Editing a minibinder against a ubiquitin-like domain-containing protein from Saliceae

Target sequence: MQVKISFNDKELEVEVEENATVLGLKQRLHDKFSLQPLAQELEFDGFILQNHGKTLRSYHIGNNAKIVLRELFGISIHVVKQDKDGEPPHNFKIGRNIKKNKINSP

Starting minibinder sequence: SKEQKKYIKEIRKYYKEENGKKMLIINIAIPKPKSEEEIEKTLELFSENLKEIEKDIIKFAKKEGANDVEEIKKEIEEIKKEFAEFLKKNSQ

This is the structural model for those sequences.
């Protein structure tokens, strides 16, 4: 079946299997938009498609359904004790990444 | 809250050990805002959530032997500025 993906004020038709899951759709969109599934928010009829394991059919998504894609920005903050300064008090490093399209998994 | 999830989708915290050192990692997922109004609301809620994250970071740092947390507070303010600049540059 075909679904209509609205992204950045553009609409694109995407072909998916009739029994496709939310994750399966996100993987197809990864191929088209270079957005990892974790960077995708999908909305249908006002509802967010939160469960990756559920089928599109279980969300009542049929042929020619309009799905809104929003990009997710990722911020990663990591706090680690610095070793070698030798000065009291102890120093901590706070690193961060603020990225389009990336919330890295381990 | 459900209204917050419109602007801040997820905050995940976890602890990791690497080379014998304990680390605190905080990952935040934020939907790309589509308007100046959404940018401002996102920044407002991000700043509010950073107050709680700051508390968690300070608590972690004190457990690991920190006596002075002013550098942590300074870094949190820098993160707010960096994210505000990022949103302005990469939204709309």
């Amino acid at each position: 079946m075909q679904v209509k993906i609205s992204f950045n004020d553009k609409e694109l038709e995407v072909e998916v299997e009739e029994n496709a899951t939310v994750l399966g759709l996100k993987q197809r969109l990864h191929d088209k938009f270079s957005l990892q599934p974790l960077a995708q928010e999908l909305e249908f009829d006002g509802f967010i498609l939160q469960n990756h394991g559920k089928t599109l059919r279980s969300y009542h998504i049929g042929n020619n359904a309009k799905i809104v894609l929003r990009e997710l920005f990722g911020i990663s903050i990591h706090v680690v004790k610095q070793d070698k300064d030798g000065e009291p008090p102890h120093n901590f490093k706070i690193g961060r990444n603020i990225k389009k399209n990336k919330i890295n998994s381990p | 809250s459900k209204e917050q999830k419109k602007y801040i989708k997820e905050i995940r915290k976890y602890y990791k050990e690497e080379n014998g050192k304990k680390m605190l990692i905080i990952n935040i997922a934020i939907p790309k805002p589509k308007s100046e109004e959404e940018i401002e609301k996102t920044l407002e809620l991000f700043s509010e959530n950073l107050k709680e994250i700051e508390k968690d970071i300070i608590k972690f740092a004190k457990k690991e032997g920190a006596n002075d947390v002013e550098e942590i507070k300074k870094e949190i303010e820098e993160i707010k500025k960096e994210f505000a600049e990022f949103l302005k540059k990469n939204s709309q």

The structures and outcomes we discuss are all computational predictions, and none has been measured.

Trial 1. We change methionine 23 to tyrosine and leucine 24 to phenylalanine, both in the binder's second strand. If I had to sum up the prediction in a word, it'd be neutral. Position 23 still rests against target Val80, and position 24 still hydrogen-bonds to target Val79 through the backbone, which needs no particular side chain. The starting design remains our baseline.

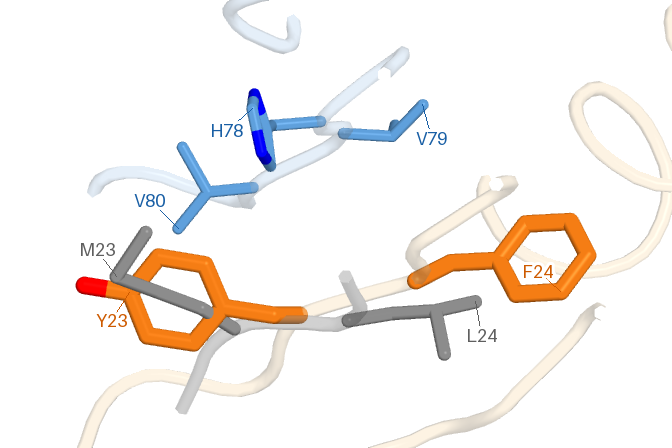
Methionine 23 to tyrosine and leucine 24 to phenylalanine, with old side chains gray, new ones orange, and target His78, Val79 and Val80 blue. These views use one predicted model apiece and draw its polar contacts as dashes; the text counts only contacts that most of the models share.

Trial 2. Isoleucine 28 to serine, in the second strand, comes with phenylalanine 86 to lysine, in the third helix. Built from the baseline, this variant is the weaker predicted binder. Ser28 keeps the backbone bond to target Ile75 but loses the packing against it. Lys86 still touches target Phe73 and Ile98, but no longer Lys99 or Lys100. Both edits trade hydrophobic surface for polarity, so either could be responsible, and we keep neither.

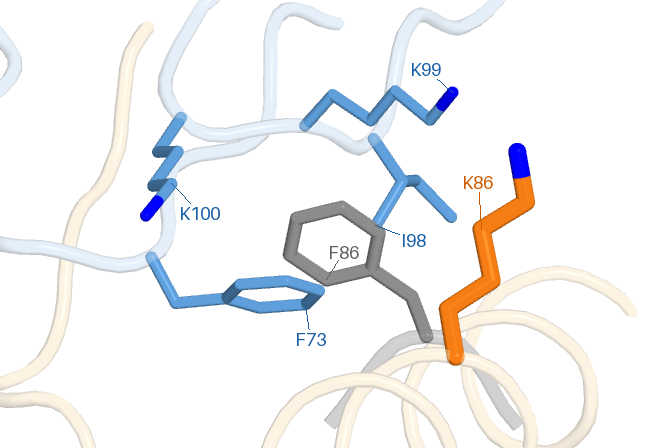
Phenylalanine 86 to lysine, with target Phe73, Ile98, Lys99 and Lys100.

Trial 3. Now we change isoleucine 25 to tyrosine in the second strand and glutamate 71 to histidine in the third helix. In silico, the pair should leave affinity about where it is. Tyr25 lies against target His78, as the isoleucine does. The binder's Glu71 has no steady partner, whereas histidine touches target His90 and hydrogen-bonds to the backbone of target Phe92. These extra contacts bring no evident benefit, and the baseline stays.

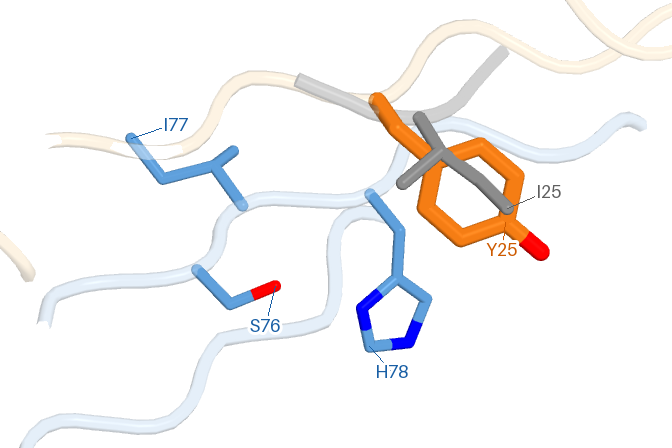
Isoleucine 25 to tyrosine, with target Ser76, Ile77 and His78.

Trial 4. We take tyrosine 14 to lysine in the first strand and isoleucine 30 to arginine in the second. This variant is expected to lose affinity. Neither residue at 14 has a steady target contact here. Arg30 keeps the backbone bond to target Phe73, but both it and binder Phe83 lose touch with target Ile75. A long, charged side chain may disturb that hydrophobic patch, though we can't separate the edits. Both are dropped.

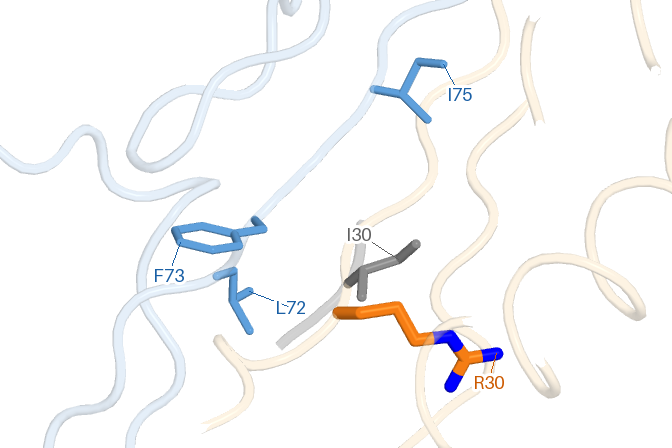
Isoleucine 30 to arginine, with target Leu72, Phe73 and Ile75.

Trial 5. Glutamate 71 to leucine, alone in the binder's third helix: no real effect predicted. Where glutamate makes no lasting contact, leucine only grazes target Phe92. Together with the histidine variant, this suggests a tolerant position at the edge of the interface. We stay with the baseline.

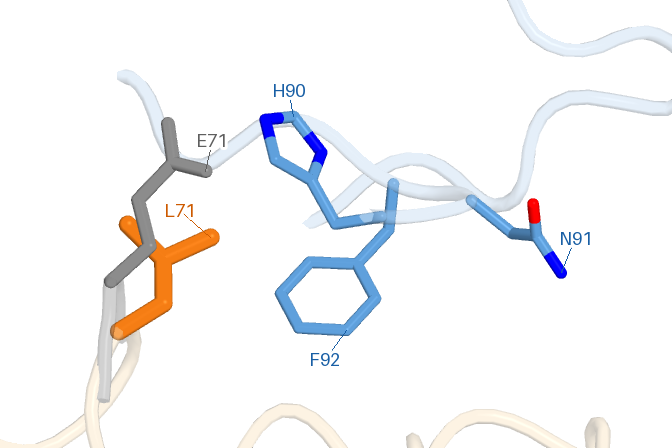
Glutamate 71 to leucine in the binder, with target His90, Asn91 and Phe92.

Trial 6. We change isoleucine 30 to methionine in the second strand and phenylalanine 60 to arginine in the second helix. My summary of the prediction is much worse. In the baseline, Ile30 meets target Phe73 and Ile75, while Phe60 covers target Val79. The variant can't be placed reliably on the target, so we have no new contacts to read. Putting a charge beside a valine could be costly, as could a longer side chain at 30. We discard both.

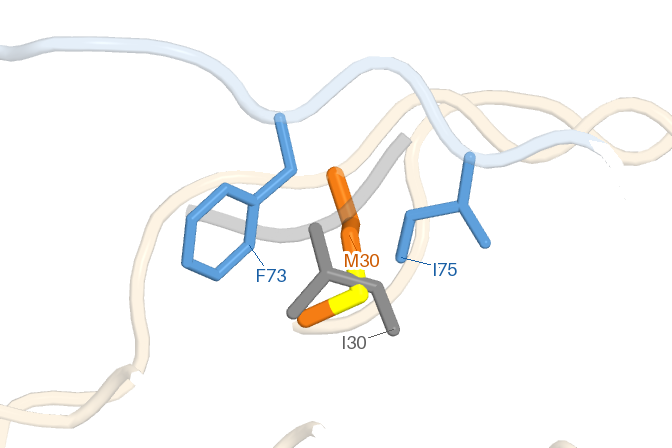
Isoleucine 30 to methionine, with target Phe73 and Ile75.

Trial 7. Next is lysine 9 to tyrosine, in the first strand. Set against the baseline, this variant is predicted to bind more strongly. Lysine forms a salt bridge with target Glu41 and touches Leu72; tyrosine gives up the salt bridge and settles against target Glu41 and Ile48. Exposed salt bridges are often worth little because water competes for the charges, and a broad ring may cover this surface better. Tyr9 joins the baseline.

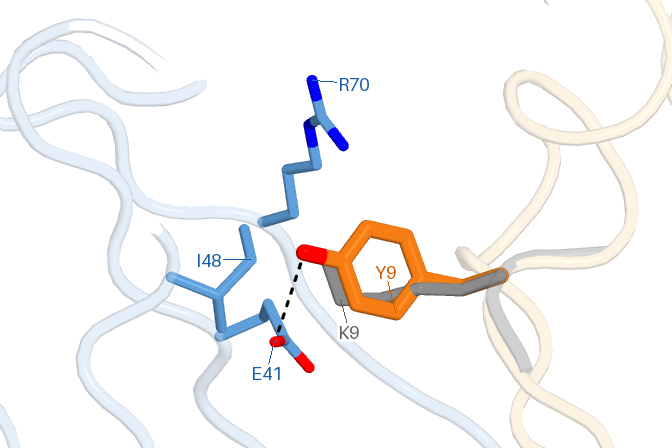
Lysine 9 to tyrosine, with target Glu41, Ile48 and Arg70, and the old binder laid onto the new pose.

Trial 8. We change asparagine 90 to glutamine, near the end of the third helix. Computationally, this should lower affinity. In our new baseline, Asn90 nestles against target Phe73 and Lys100 and hydrogen-bonds to the lysine. Glutamine still touches both but loses the bond. It offers the same amide one carbon farther out, which perhaps spoils the fit. We keep asparagine.

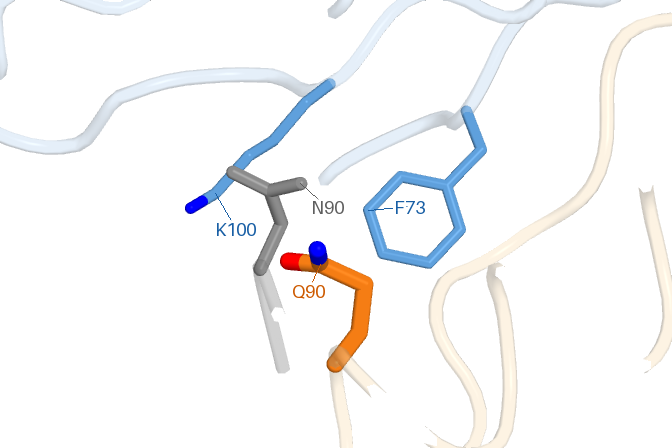
Asparagine 90 to glutamine, with target Phe73 and Lys100.

Trial 9. With glutamate 64 to glutamine, in the second helix, the variant is expected to keep the baseline's affinity. Glu64 contacts target Phe92 and forms a salt bridge with target Lys81, while the uncharged glutamine retains only Phe92. That charge pair appears dispensable, but removing it gains nothing, so the baseline stands.

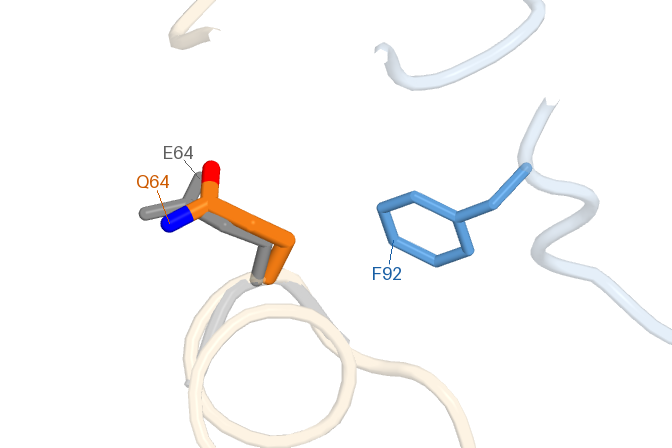
Glutamate 64 to glutamine, with target Phe92 and the old binder laid onto the new pose.

Trial 10. Isoleucine 79 to arginine, in the third helix: essentially no predicted effect. Isoleucine sits against target Ile77 and Arg96. Arginine leaves Ile77, stays alongside Arg96 despite their like charges, and hydrogen-bonds to the backbone of target Ile94. The new bond may offset the repulsion and the lost packing. We don't carry it forward.

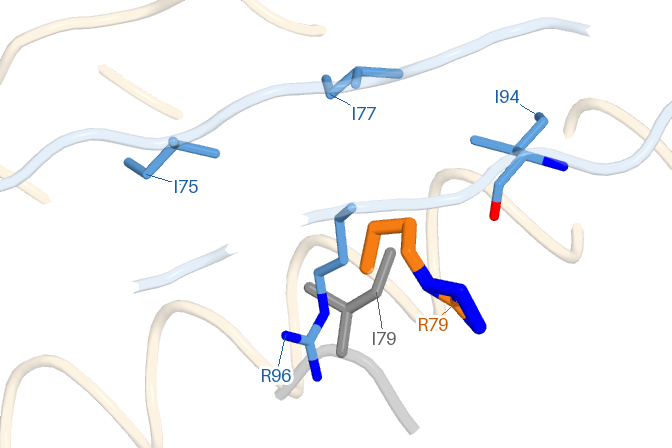
Isoleucine 79 to arginine, with target Ile75, Ile77, Ile94 and Arg96.

Trial 11. We return to the third helix for asparagine 90 to serine. In a word, the prediction is worse. Serine still touches target Phe73 but loses all contact with Lys100, probably because it is too short. The salt bridge between binder Lys32 and target Glu71 goes too, although it also disappears in trial 10 with no net cost. Asparagine stays.

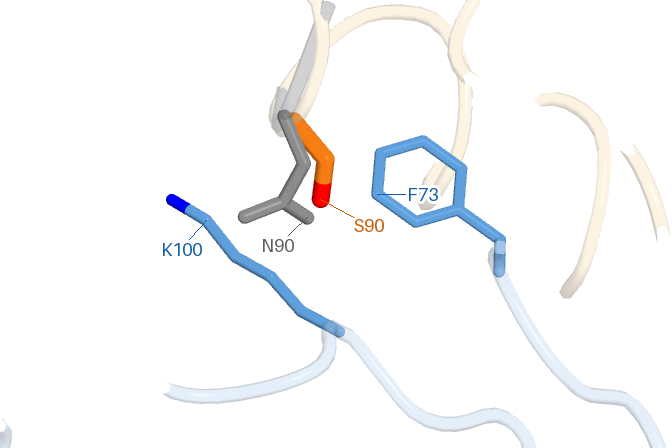
Asparagine 90 to serine, with target Phe73 and Lys100, and the old binder laid onto the new pose.

Trial 12. Isoleucine 26 to phenylalanine, in the second strand, is paired with asparagine 90 to tyrosine. The resulting variant is modelled as neither stronger nor weaker than the baseline. Phe26 preserves the backbone bond to target Ile77. Tyr90 lies along target Lys100, without the hydrogen bond or the Phe73 contact. So that bond isn't indispensable: the ring may make up for it, or Phe26 may mask a loss. The baseline is unchanged.

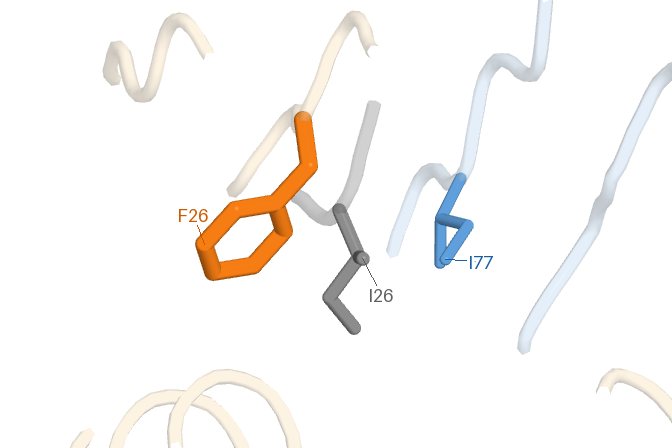
Isoleucine 26 to phenylalanine, with target Ile77.

Trial 13. We change glutamate 10 to leucine in the first strand. In silico, this should hardly alter affinity. Glutamate forms a salt bridge with target Lys102, and leucine finds no steady partner at all. As at position 64, a charge pair seems to contribute little. We leave Glu10 in place.

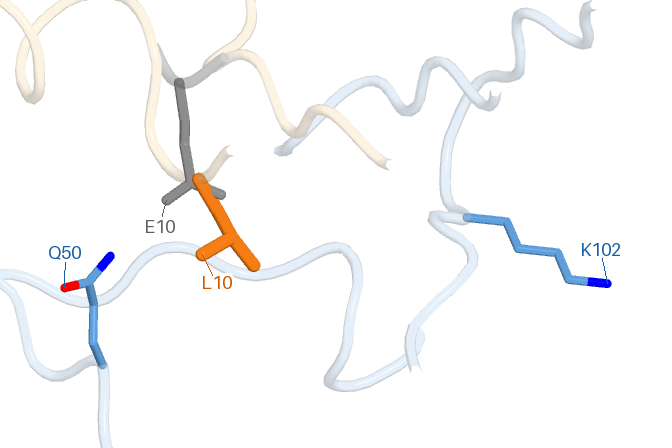
Glutamate 10 to leucine, with target Gln50 and Lys102.

Trial 14. Here we make only isoleucine 30 to leucine, in the second strand, and the variant is predicted to lose affinity. The backbone bond to target Phe73 survives, and leucine adds packing against that residue, while binder Lys32 loses its salt bridge to target Glu71. These contacts don't clearly explain the result. Isoleucine branches at its beta carbon, a shape that favors strands, and leucine doesn't, which may matter here. We set the edit aside.

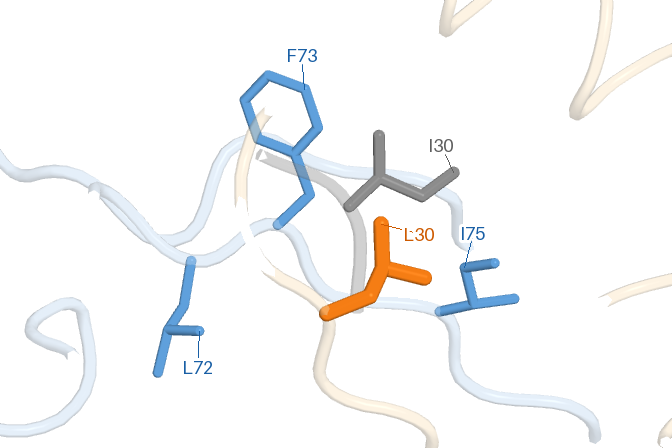
Isoleucine 30 to leucine, with target Leu72, Phe73 and Ile75.

Trial 15. Isoleucine 30 to valine with proline 31 to glutamine, neighbors in the second strand: favorable, by prediction. Valine keeps the backbone bond to target Phe73 and adds side-chain contact, as leucine does, but retains the beta branch. Proline only brushes target Glu71 and Leu72, whereas glutamine hydrogen-bonds to target Glu41. Binder Asn27 also gains a bond to the backbone of target Asn104. We can't divide the credit, and both edits enter the baseline.

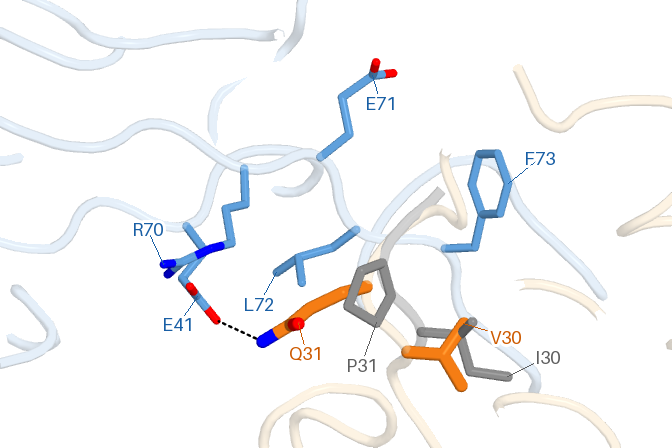
Isoleucine 30 to valine and proline 31 to glutamine, with target Glu41, Arg70, Glu71, Leu72 and Phe73.

Trial 16. We change asparagine 27 to valine, midway along the second strand. If I had to give the prediction one word, it'd be neutral. Asn27 hydrogen-bonds to target Ser76, Ser105 and the Asn104 backbone, and touches Ile103. Valine keeps only the Ile103 contact. Perhaps those bonds barely repay the cost of shedding water, and a compact strand-forming residue serves equally well. The baseline keeps Asn27.

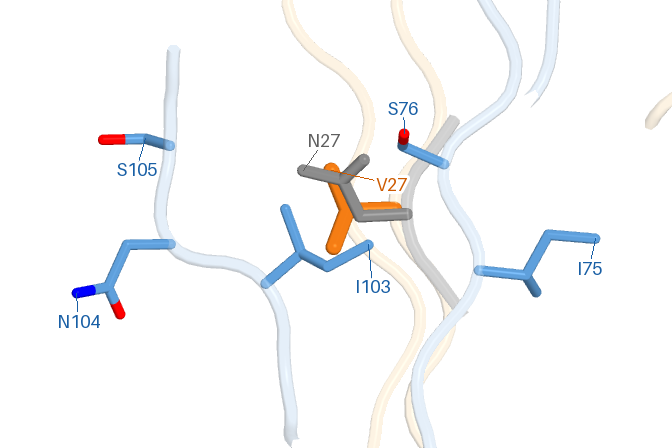
Asparagine 27 to valine, with target Ile75, Ser76, Ile103, Asn104 and Ser105.

Trial 17. Now we take tyrosine 14 to arginine in the first strand. Compared with the baseline, this is a far weaker predicted binder. Tyr14, without a steady partner in the starting design, now rests against target Ser105 and Pro106. Arginine holds neither, and binder Asn27 loses its bond to target Asn104. The ring may anchor the target's tail, or support the binder's own sheet, which could also bear on trial 4. Tyrosine stays.

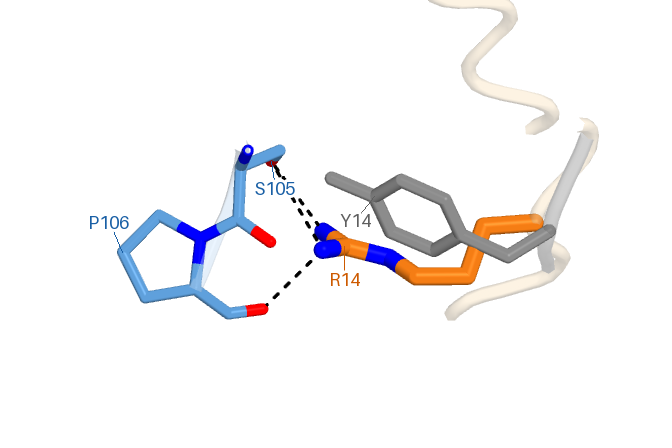
Tyrosine 14 to arginine, with target Ser105 and Pro106, and the old binder laid onto the new pose.

Trial 18. We combine leucine 24 to methionine with asparagine 27 to phenylalanine, both in the second strand. In silico, affinity should fall sharply. Met24 keeps the backbone bond to target Val79. Phe27 presses against target Ser76, Ile103 and Ser105 without asparagine's hydrogen bonds, while binder Tyr9 loses target Lys102 and Tyr14 loses target Ser105. Since valine does without those bonds, I suspect the ring's bulk shifts the target's tail, though Met24 may contribute. We keep neither edit.

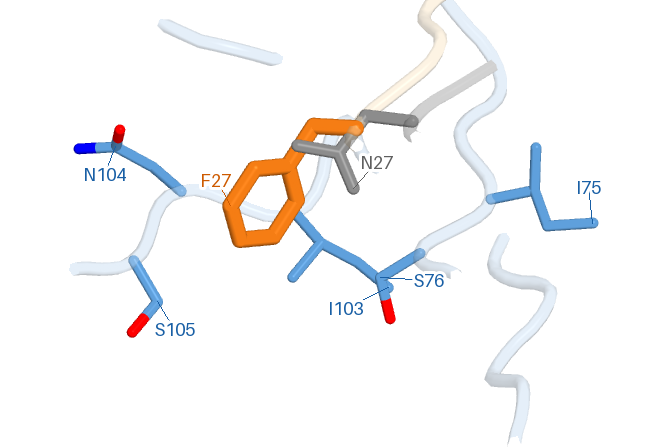
Asparagine 27 to phenylalanine, with target Ile75, Ser76, Ile103, Asn104 and Ser105.

Our best design is therefore the baseline from trial 15, carrying lysine 9 to tyrosine, isoleucine 30 to valine and proline 31 to glutamine. Its interface is confidently modelled, and it is predicted to bind far better than the starting design.

Final minibinder sequence: SKEQKKYIYEIRKYYKEENGKKMLIINIAVQKPKSEEEIEKTLELFSENLKEIEKDIIKFAKKEGANDVEEIKKEIEEIKKEFAEFLKKNSQ

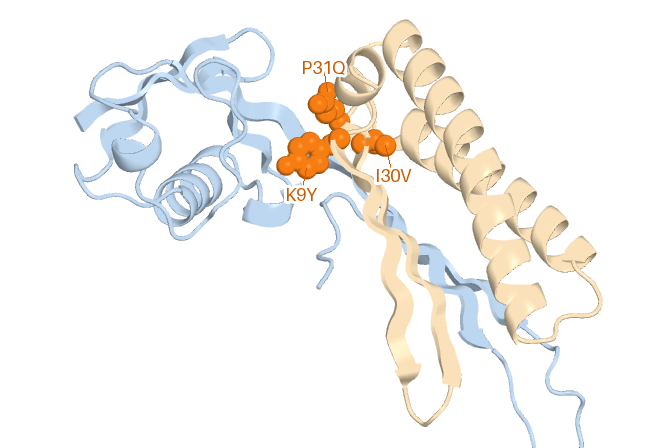
The whole final complex, with the target pale blue, the binder pale orange, and side chains that differ from the start as orange spheres.

So what does this target want? The predictions favor a binder that pairs with its strand, using the backbone at binder positions 24, 26, 28, 30 and 32 to meet target Val79, Ile77, Ile75, Phe73 and Glu71. Around that pairing, the best design lays hydrophobic side chains over hydrophobic target residues: binder Ile28, Phe46 and Phe83 on Ile75, Phe86 on Phe73 and Ile98, and Ile57 and Phe60 on Val79. The variants that put polar residues at 28, 60 or 86 all lose predicted affinity, though none isolates one position.

Elsewhere on the binder, the predictions favor tyrosine at 9, against target Glu41 and Ile48, and tyrosine at 14, against the target's tail. They favor a beta-branched residue at 30, best of all valine together with a hydrogen-bonding glutamine at 31. Position 27 suits a compact asparagine or valine, and position 90 suits asparagine, beside target Lys100. Positions 10, 64, 71 and 79 tolerate the single edits tried, and the salt bridges at 10 and 64 appear optional. The predictions argue against a positive charge at 14, leucine at 30, and glutamine or serine at 90, and, less certainly, against long side chains at 30 or a bulky ring at 27.